# Fitting a nanobody to an acidic helical surface

A surface that mixes carboxylates with nonpolar patches poses a chemical problem: a binder must cover the greasy parts without stranding a charge away from water. The target, a retrotransposon gag domain-containing protein from Austropuccinia psidii MF-1, presented such a site across its helices and loops. All structures and outcomes here were model predictions, untested by experiment.

Target sequence: MGQALLKEVPKPKEWPDFSGEGEYDHMEFIRGIEIIKDDFELPERLVTARFNTFFSRLAHRWYIKLRQAHGHQSWTWWKKQIINKWENDA

Starting nanobody: QVQLQESGGGTVQPGGSLKLSCSAAPEIASSIKTVGWFRQAPGQEREFVAGILPRLGSTYYADSVKGRFTISRDNAMNAVYLQMNSVKAEDTAVYYCAAVDKYGGYSRASLYDYWGQGTQVTVSS

Here is the predicted structure of the unmutated complex.
């Protein structure tokens, strides 16, 4: 267990972003978020609080609609929604 | 002028070892959050080999190189290394260092903003 990390919250621009358009890979995006959450030991609410900065273009419009309809939800819930929305795309 | 520079390429026999280096220009070194090695053989698309988050030390490998290649860092020298052991003929390729100002375990080349010129590795008997 090699733990030599400084605990800090990455700045908004340092997180992965996802547009849902062009050459996108929603599973790589999910993996990137999970790596950050694990390596920085971030609580789920800190991750979900930054969702507005993770999504752009098509994905941002999609995110806003779901946020308005379903309110605050867990990272596990959001992973399911991302996978369902973009499954079968490479 | 050059933002990333690879070195250490060359010819190596099957089963041998080779160490590649990637250094970042001072202008970009502090902003880089993720570094990856990619390779491209003739007639193929560029493929992911290994990645590292230099500040955190977290590493990621393509299945084809797990157990044989090791990616590492020297943050004092702004350098990342790829130690290639037990090399095979299929490891023959131009190896590229790539970097981006975002954290993540990126395996897609399109997510990287900075690229080196590449260094040739040839595995031949």
């Amino acid at each position: 267990m090699g733990q030599a990390l400084l605990k800090e919250v990455p700045k908004p621009k340092e997180w992965p972003d996802f547009s849902g358009e062009g050459e996108y890979d929603h599973m790589e995006f999910i993996r990137g978020i999970e790596i950050i959450k694990d390596d920085f030991e971030l609580p789920e609410r800190l991750v979900t609080a930054r969702f507005n900065t993770f999504f752009s273009r098509l994905a941002h419009r999609w995110y806003i609609k779901l946020r308005q309809a379903h309110g605050h939800q867990s990272w596990t819930w959001w992973k399911k929604q991302i996978i369902n929305k973009w499954e079968n795309d490479a | 002028q050059v933002q990333l520079q690879e070195s250490g390429g060359g010819t190596v026999q099957p089963g041998g070892s080779l160490k590649l280096s990637c250094s970042a220009a001072p202008e970009i070194a502090s902003s880089i959050k993720t570094v990856g090695w990619f390779r491209q053989a003739p007639g193929q698309e560029r493929e992911f080999v290994a990645g590292i988050l230099p500040r955190l030390g977290s590493t990621y490998y393509a299945d084809s190189v797990k157990g044989r290649f090791t990616i590492s860092r020297d943050n004092a020298m702004n350098a990342v290394y790829l130690q290639m052991n037990s090399v095979k003929a299929e490891d023959t390729a131009v190896y590229y260092c790539a970097a981006v100002d975002k954290y993540g375990g990126y395996s897609r080349a399109s997510l990287y903003d900075y690229w080196g010129q590449g260094t040739q590795v040839t595995v031949s008997s």

Numbering ran sequentially along each chain, without an antibody scheme. Initially, the binder's K33 and R55 formed salt bridges with the target's E14 and E8, while binder Y103 lay against target P10, E14, I36 and F40. Each round altered the template, meaning the best design so far.

## Round 1: Y106F/S110E

Swapping in Y106F/S110E gave a weaker predicted binder, with no reliable pose. In CDR3, Y106 had rested on the target's P16, and S110 had grazed its E23. The lost hydroxyl or a new acid beside a glutamate could have been responsible.

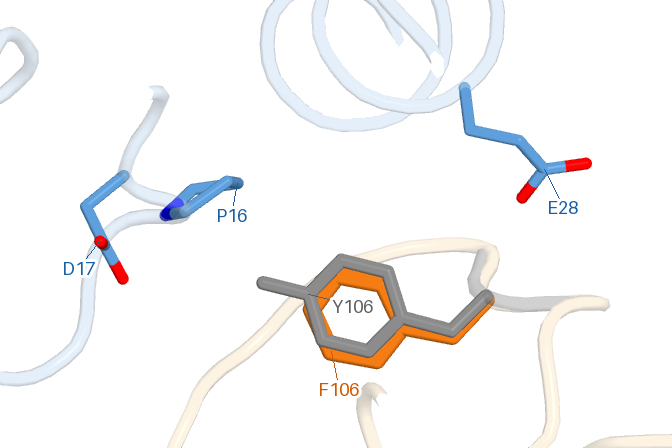
Y106F, overlaid on the earlier pose near target P16, D17 and E28, with the old side chain gray, the new one orange and target residues blue. Only one of the repeated predictions is pictured each time, with dashes for its possible hydrogen bonds; the text follows the consensus of the predictions, so the two can differ.

## Round 2: G104V

Modelling placed G104V about level with the template. The CDR3 glycine had brushed the target's G32; valine also brushed its I35, as binder Y106 settled against that isoleucine. There seemed to be room for a small branched group, but little reward.

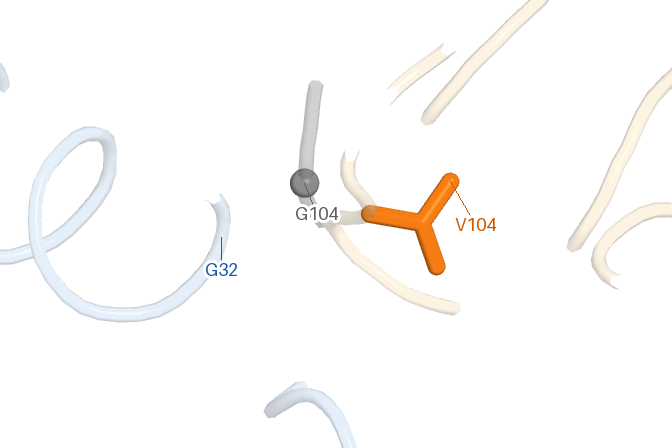
G104V beside target G32.

## Round 3: Y106P

Next to the template, the Y106P variant was predicted to bind worse. No dependable pose emerged. Proline removed the aromatic ring that had met the target's P16 and constrained the backbone, either of which might have unsettled CDR3.

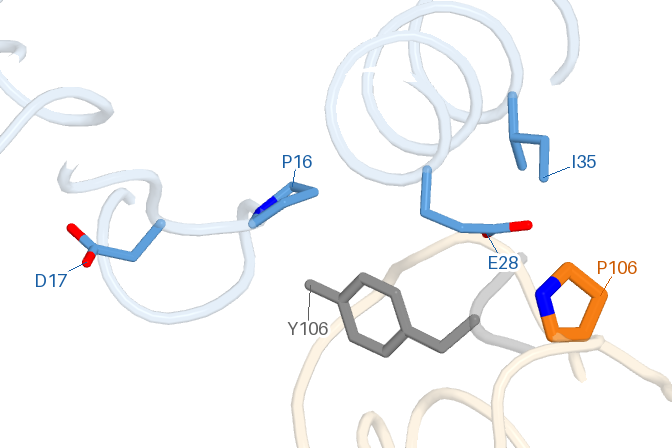
Y106P near target P16, D17, E28 and I35.

## Round 4: D101E

With D101E, the target found an essentially unchanged partner in the model. This CDR3 aspartate had skimmed target K13 and E14; the longer glutamate skimmed only E14. Binder R108 gained a backbone hydrogen bond to target E28, while binder Y60 left target I35, perhaps an even trade.

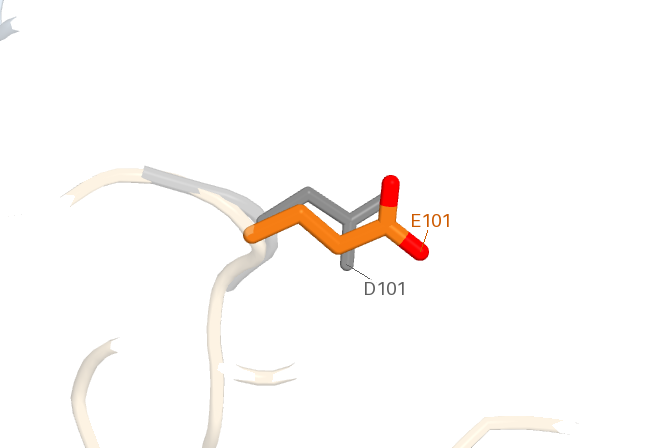
D101E, with no target residue near enough to be drawn.

## Round 5: G104T

Swapping in G104T left predicted binding much like the template's. Threonine extended glycine's faint contact with target G32 to P16, E28 and I35. The binder's Y106 backbone hydrogen-bonded to target E28, and its R108 formed a salt bridge with target D25, yet these additions brought no evident benefit.

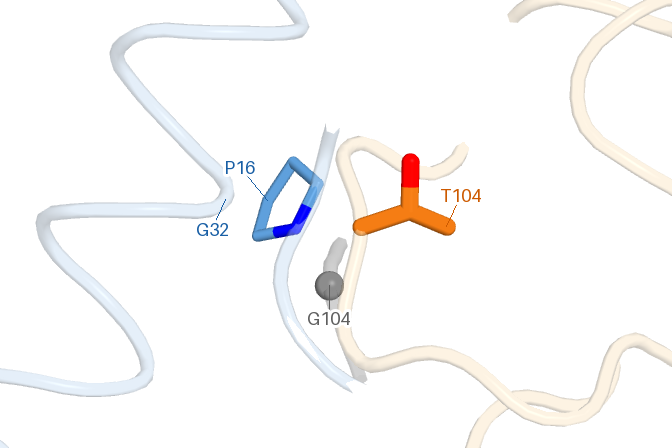
G104T beside target P16 and G32.

## Round 6: S107Y

The calculation put S107Y roughly level with the template. This CDR3 serine had hydrogen-bonded to target E28 through both backbone and side chain. Tyrosine kept the backbone bond and leaned on target R31, possibly offsetting the lost bond and the departure of binder Y60 from target I35.

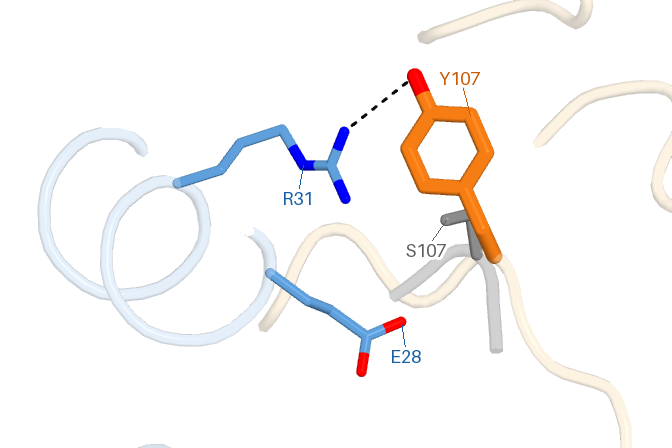
S107Y with target E28 and R31.

## Round 7: D101Y/Y103H

Compared with the template, D101Y/Y103H was expected to bind less well, and its placement was uncertain. D101 had been peripheral, whereas Y103 had covered target P10, E14, I36 and F40 and made a backbone-to-backbone hydrogen bond with E14. Smaller, more polar histidine plausibly suited that largely nonpolar patch poorly, although neither change was tried alone.

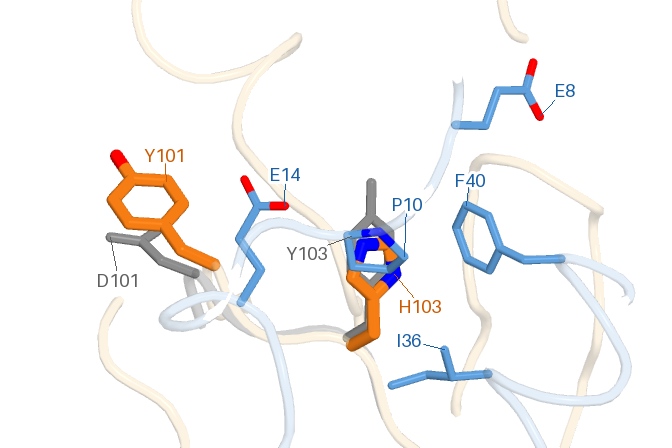
Y103H and D101Y, with target E8, P10, E14, I36 and F40.

## Round 8: G104D

Introducing G104D gave the target a looser predicted partner, without a convincing pose. Since valine and threonine had been tolerated here beside target G32, charge seemed a likelier problem than size on this acidic surface.

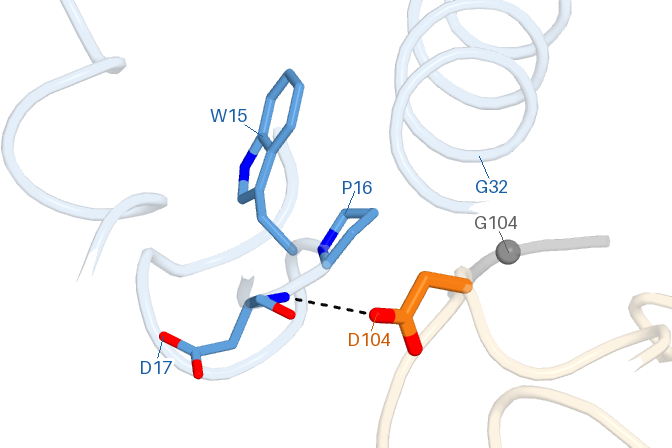
G104D near target W15, P16, D17 and G32.

## Round 9: R55V/G105A

Swapping in R55V/G105A produced about the same computed binding as the template. Valine in CDR2 gave up the salt bridge to target E8. Alanine in CDR3 added target R31 to glycine's glancing contacts with E28, G32 and I35. Binder R108 gained contacts with target E23 and Y24, while binder Y60 left target I35. Gains and losses may have cancelled.

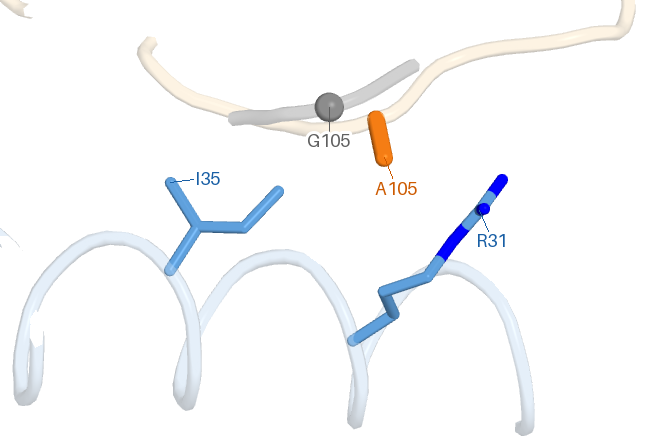
G105A beside target R31 and I35.

## Round 10: S58T

Modelling ranked S58T about even with the template, which was still the starting design. Both hydroxyl side chains at this CDR2 position hydrogen-bonded to target D39, and the extra methyl apparently added little.

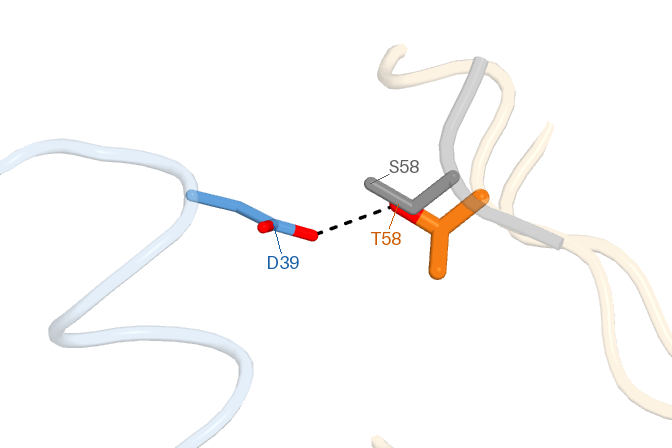
S58T with target D39.

## Round 11: S58Y

Next to the template, the S58Y variant was predicted to bind better. Tyrosine retained the hydrogen bond to target D39 and also packed against I35 and D39, while binder R108 gained contact with target E23. The ring probably helped by covering helix surface that serine and threonine could not reach. This variant became the template.

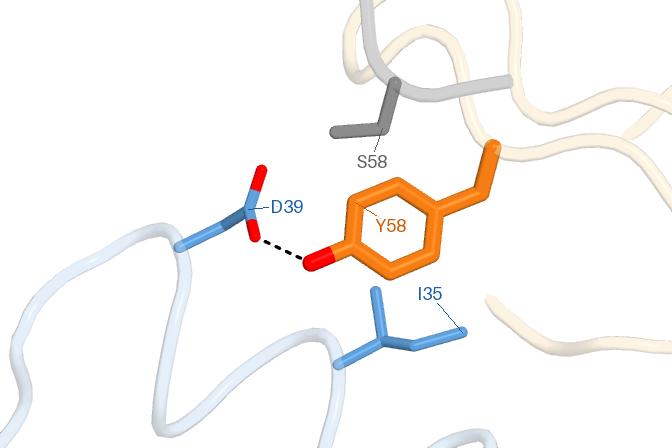
S58Y with target I35 and D39.

## Round 12: D101E/G105A

With D101E/G105A, the target found a far tighter partner in the model. Position 101 still only grazed target K13 and E14, but alanine pressed against target R31, which glycine had merely brushed. Binder K102 gained a hydrogen bond to the backbone of target W15.

The methyl may have improved packing and steadied the loop. However, both changes had appeared in neutral variants before S58Y was present, so neither could take sole credit. Both were carried forward.

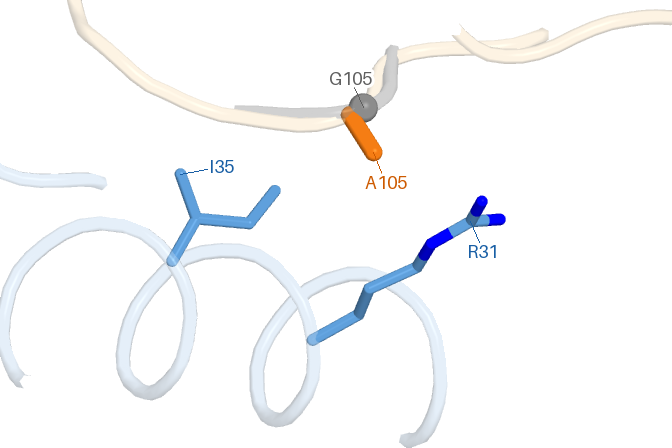
G105A beside target R31 and I35.

## Round 13: L56N/G104N

Swapping in L56N/G104N gave a far weaker predicted binder. The CDR2 leucine had lain against target D39 and F40; asparagine kept D39 and hydrogen-bonded to it, but lost F40. N104 only skimmed target P16 and G32. Lost hydrophobic contact was a plausible cause, though a cost from N104 could not be excluded.

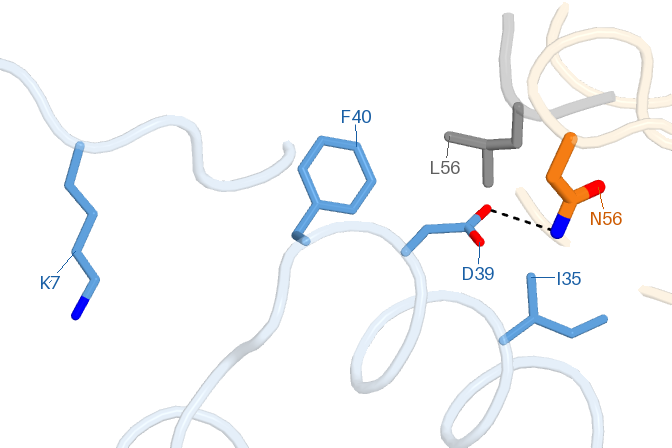
L56N near target K7, I35, D39 and F40.

## Round 14: L111M

The calculation placed L111M below the template. This CDR3 leucine had rested on target Y24, whereas methionine made no lasting contact. A compact, branched side chain seemed to suit that ring better than a flexible one.

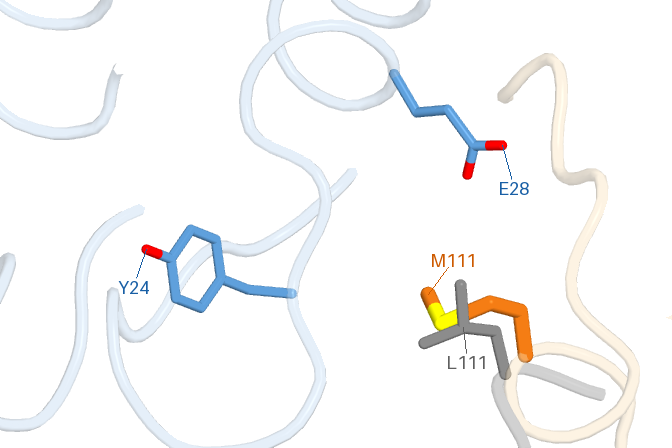
L111M near target Y24 and E28.

## Round 15: A105V

Compared with the template, A105V was expected to bind better. Valine kept alanine's packing on target R31 and extended it to E28, probably by meeting the nonpolar stems of these charged side chains. The change joined the template.

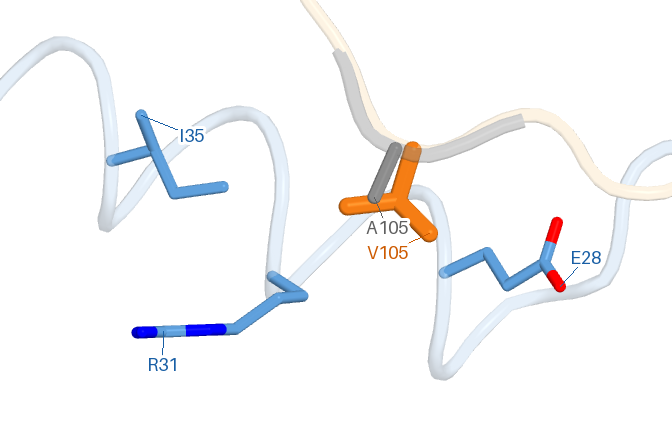
A105V with target E28, R31 and I35.

## Round 16: V105F/Y106F

Introducing V105F/Y106F gave the target a looser predicted partner. F105 kept target R31 but traded E28 for G32 and I35. Y106 had by then shifted onto target Y24, and F106 touched both Y24 and P16. Binder Y58 regained target D39, but binder L56 lost it, and binder S107 lost its backbone hydrogen bond to target E28. Extra bulk may have displaced the loop, though the missing hydroxyl could also have mattered.

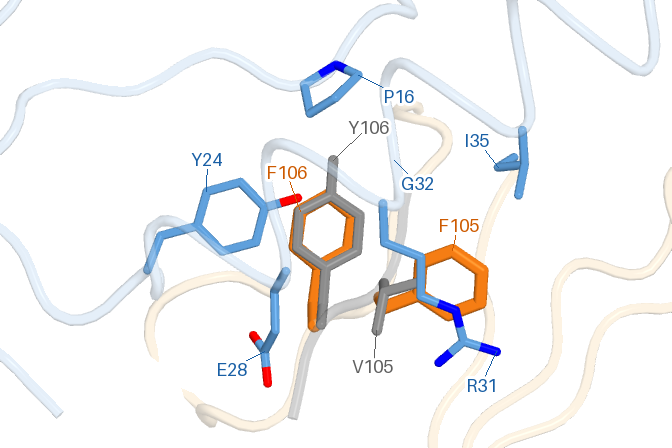
V105F and Y106F, with target P16, Y24, E28, R31, G32 and I35.

## The resulting design

The best design, from round 15, carried S58Y/D101E/G105V and was predicted to bind far better than the start, with a confidently modelled interface. Its Y58 now lay against target R31 and I35 and hydrogen-bonded to R31.

Final nanobody: QVQLQESGGGTVQPGGSLKLSCSAAPEIASSIKTVGWFRQAPGQEREFVAGILPRLGYTYYADSVKGRFTISRDNAMNAVYLQMNSVKAEDTAVYYCAAVEKYGVYSRASLYDYWGQGTQVTVSS

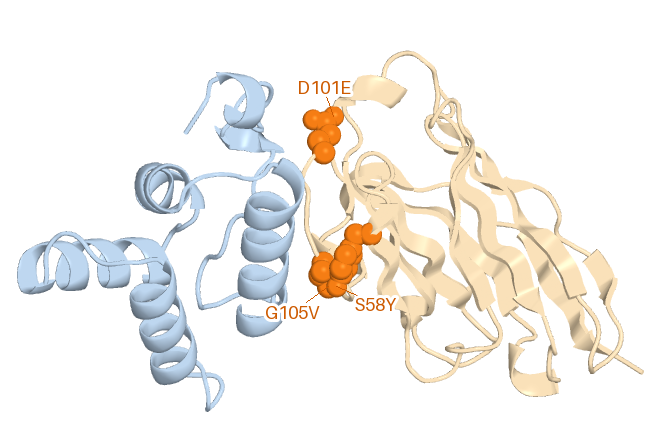
The final complex, with the target pale blue, the binder pale orange and the side chains that differ from the start as orange spheres.

## What the target wanted

The predictions favored nonpolar packing bordered by polar partners. Binder Y103 and L56 covered the patch around target F40, and tyrosine at 58 and valine at 105 met the helix around target R31. Binder Y106 and L111 rested on target Y24. Around them, the binder's K33 and R55 paired with target E14 and E8, its K102 bonded to the target backbone, and its S107 and S110 hydrogen-bonded to target E28 and E23. Glutamate at 101 belonged to the favored combination despite little direct contact.

The models argued against aspartate at binder position 104, proline at 106 and methionine at 111. More tentatively, because they came in paired changes, they disfavored asparagine at 56 or 104, tyrosine at 101, histidine at 103, phenylalanine at 105 or 106, and glutamate at 110. Predicted gains accompanied closer packing against the helix, while extra glancing contacts generally offered little.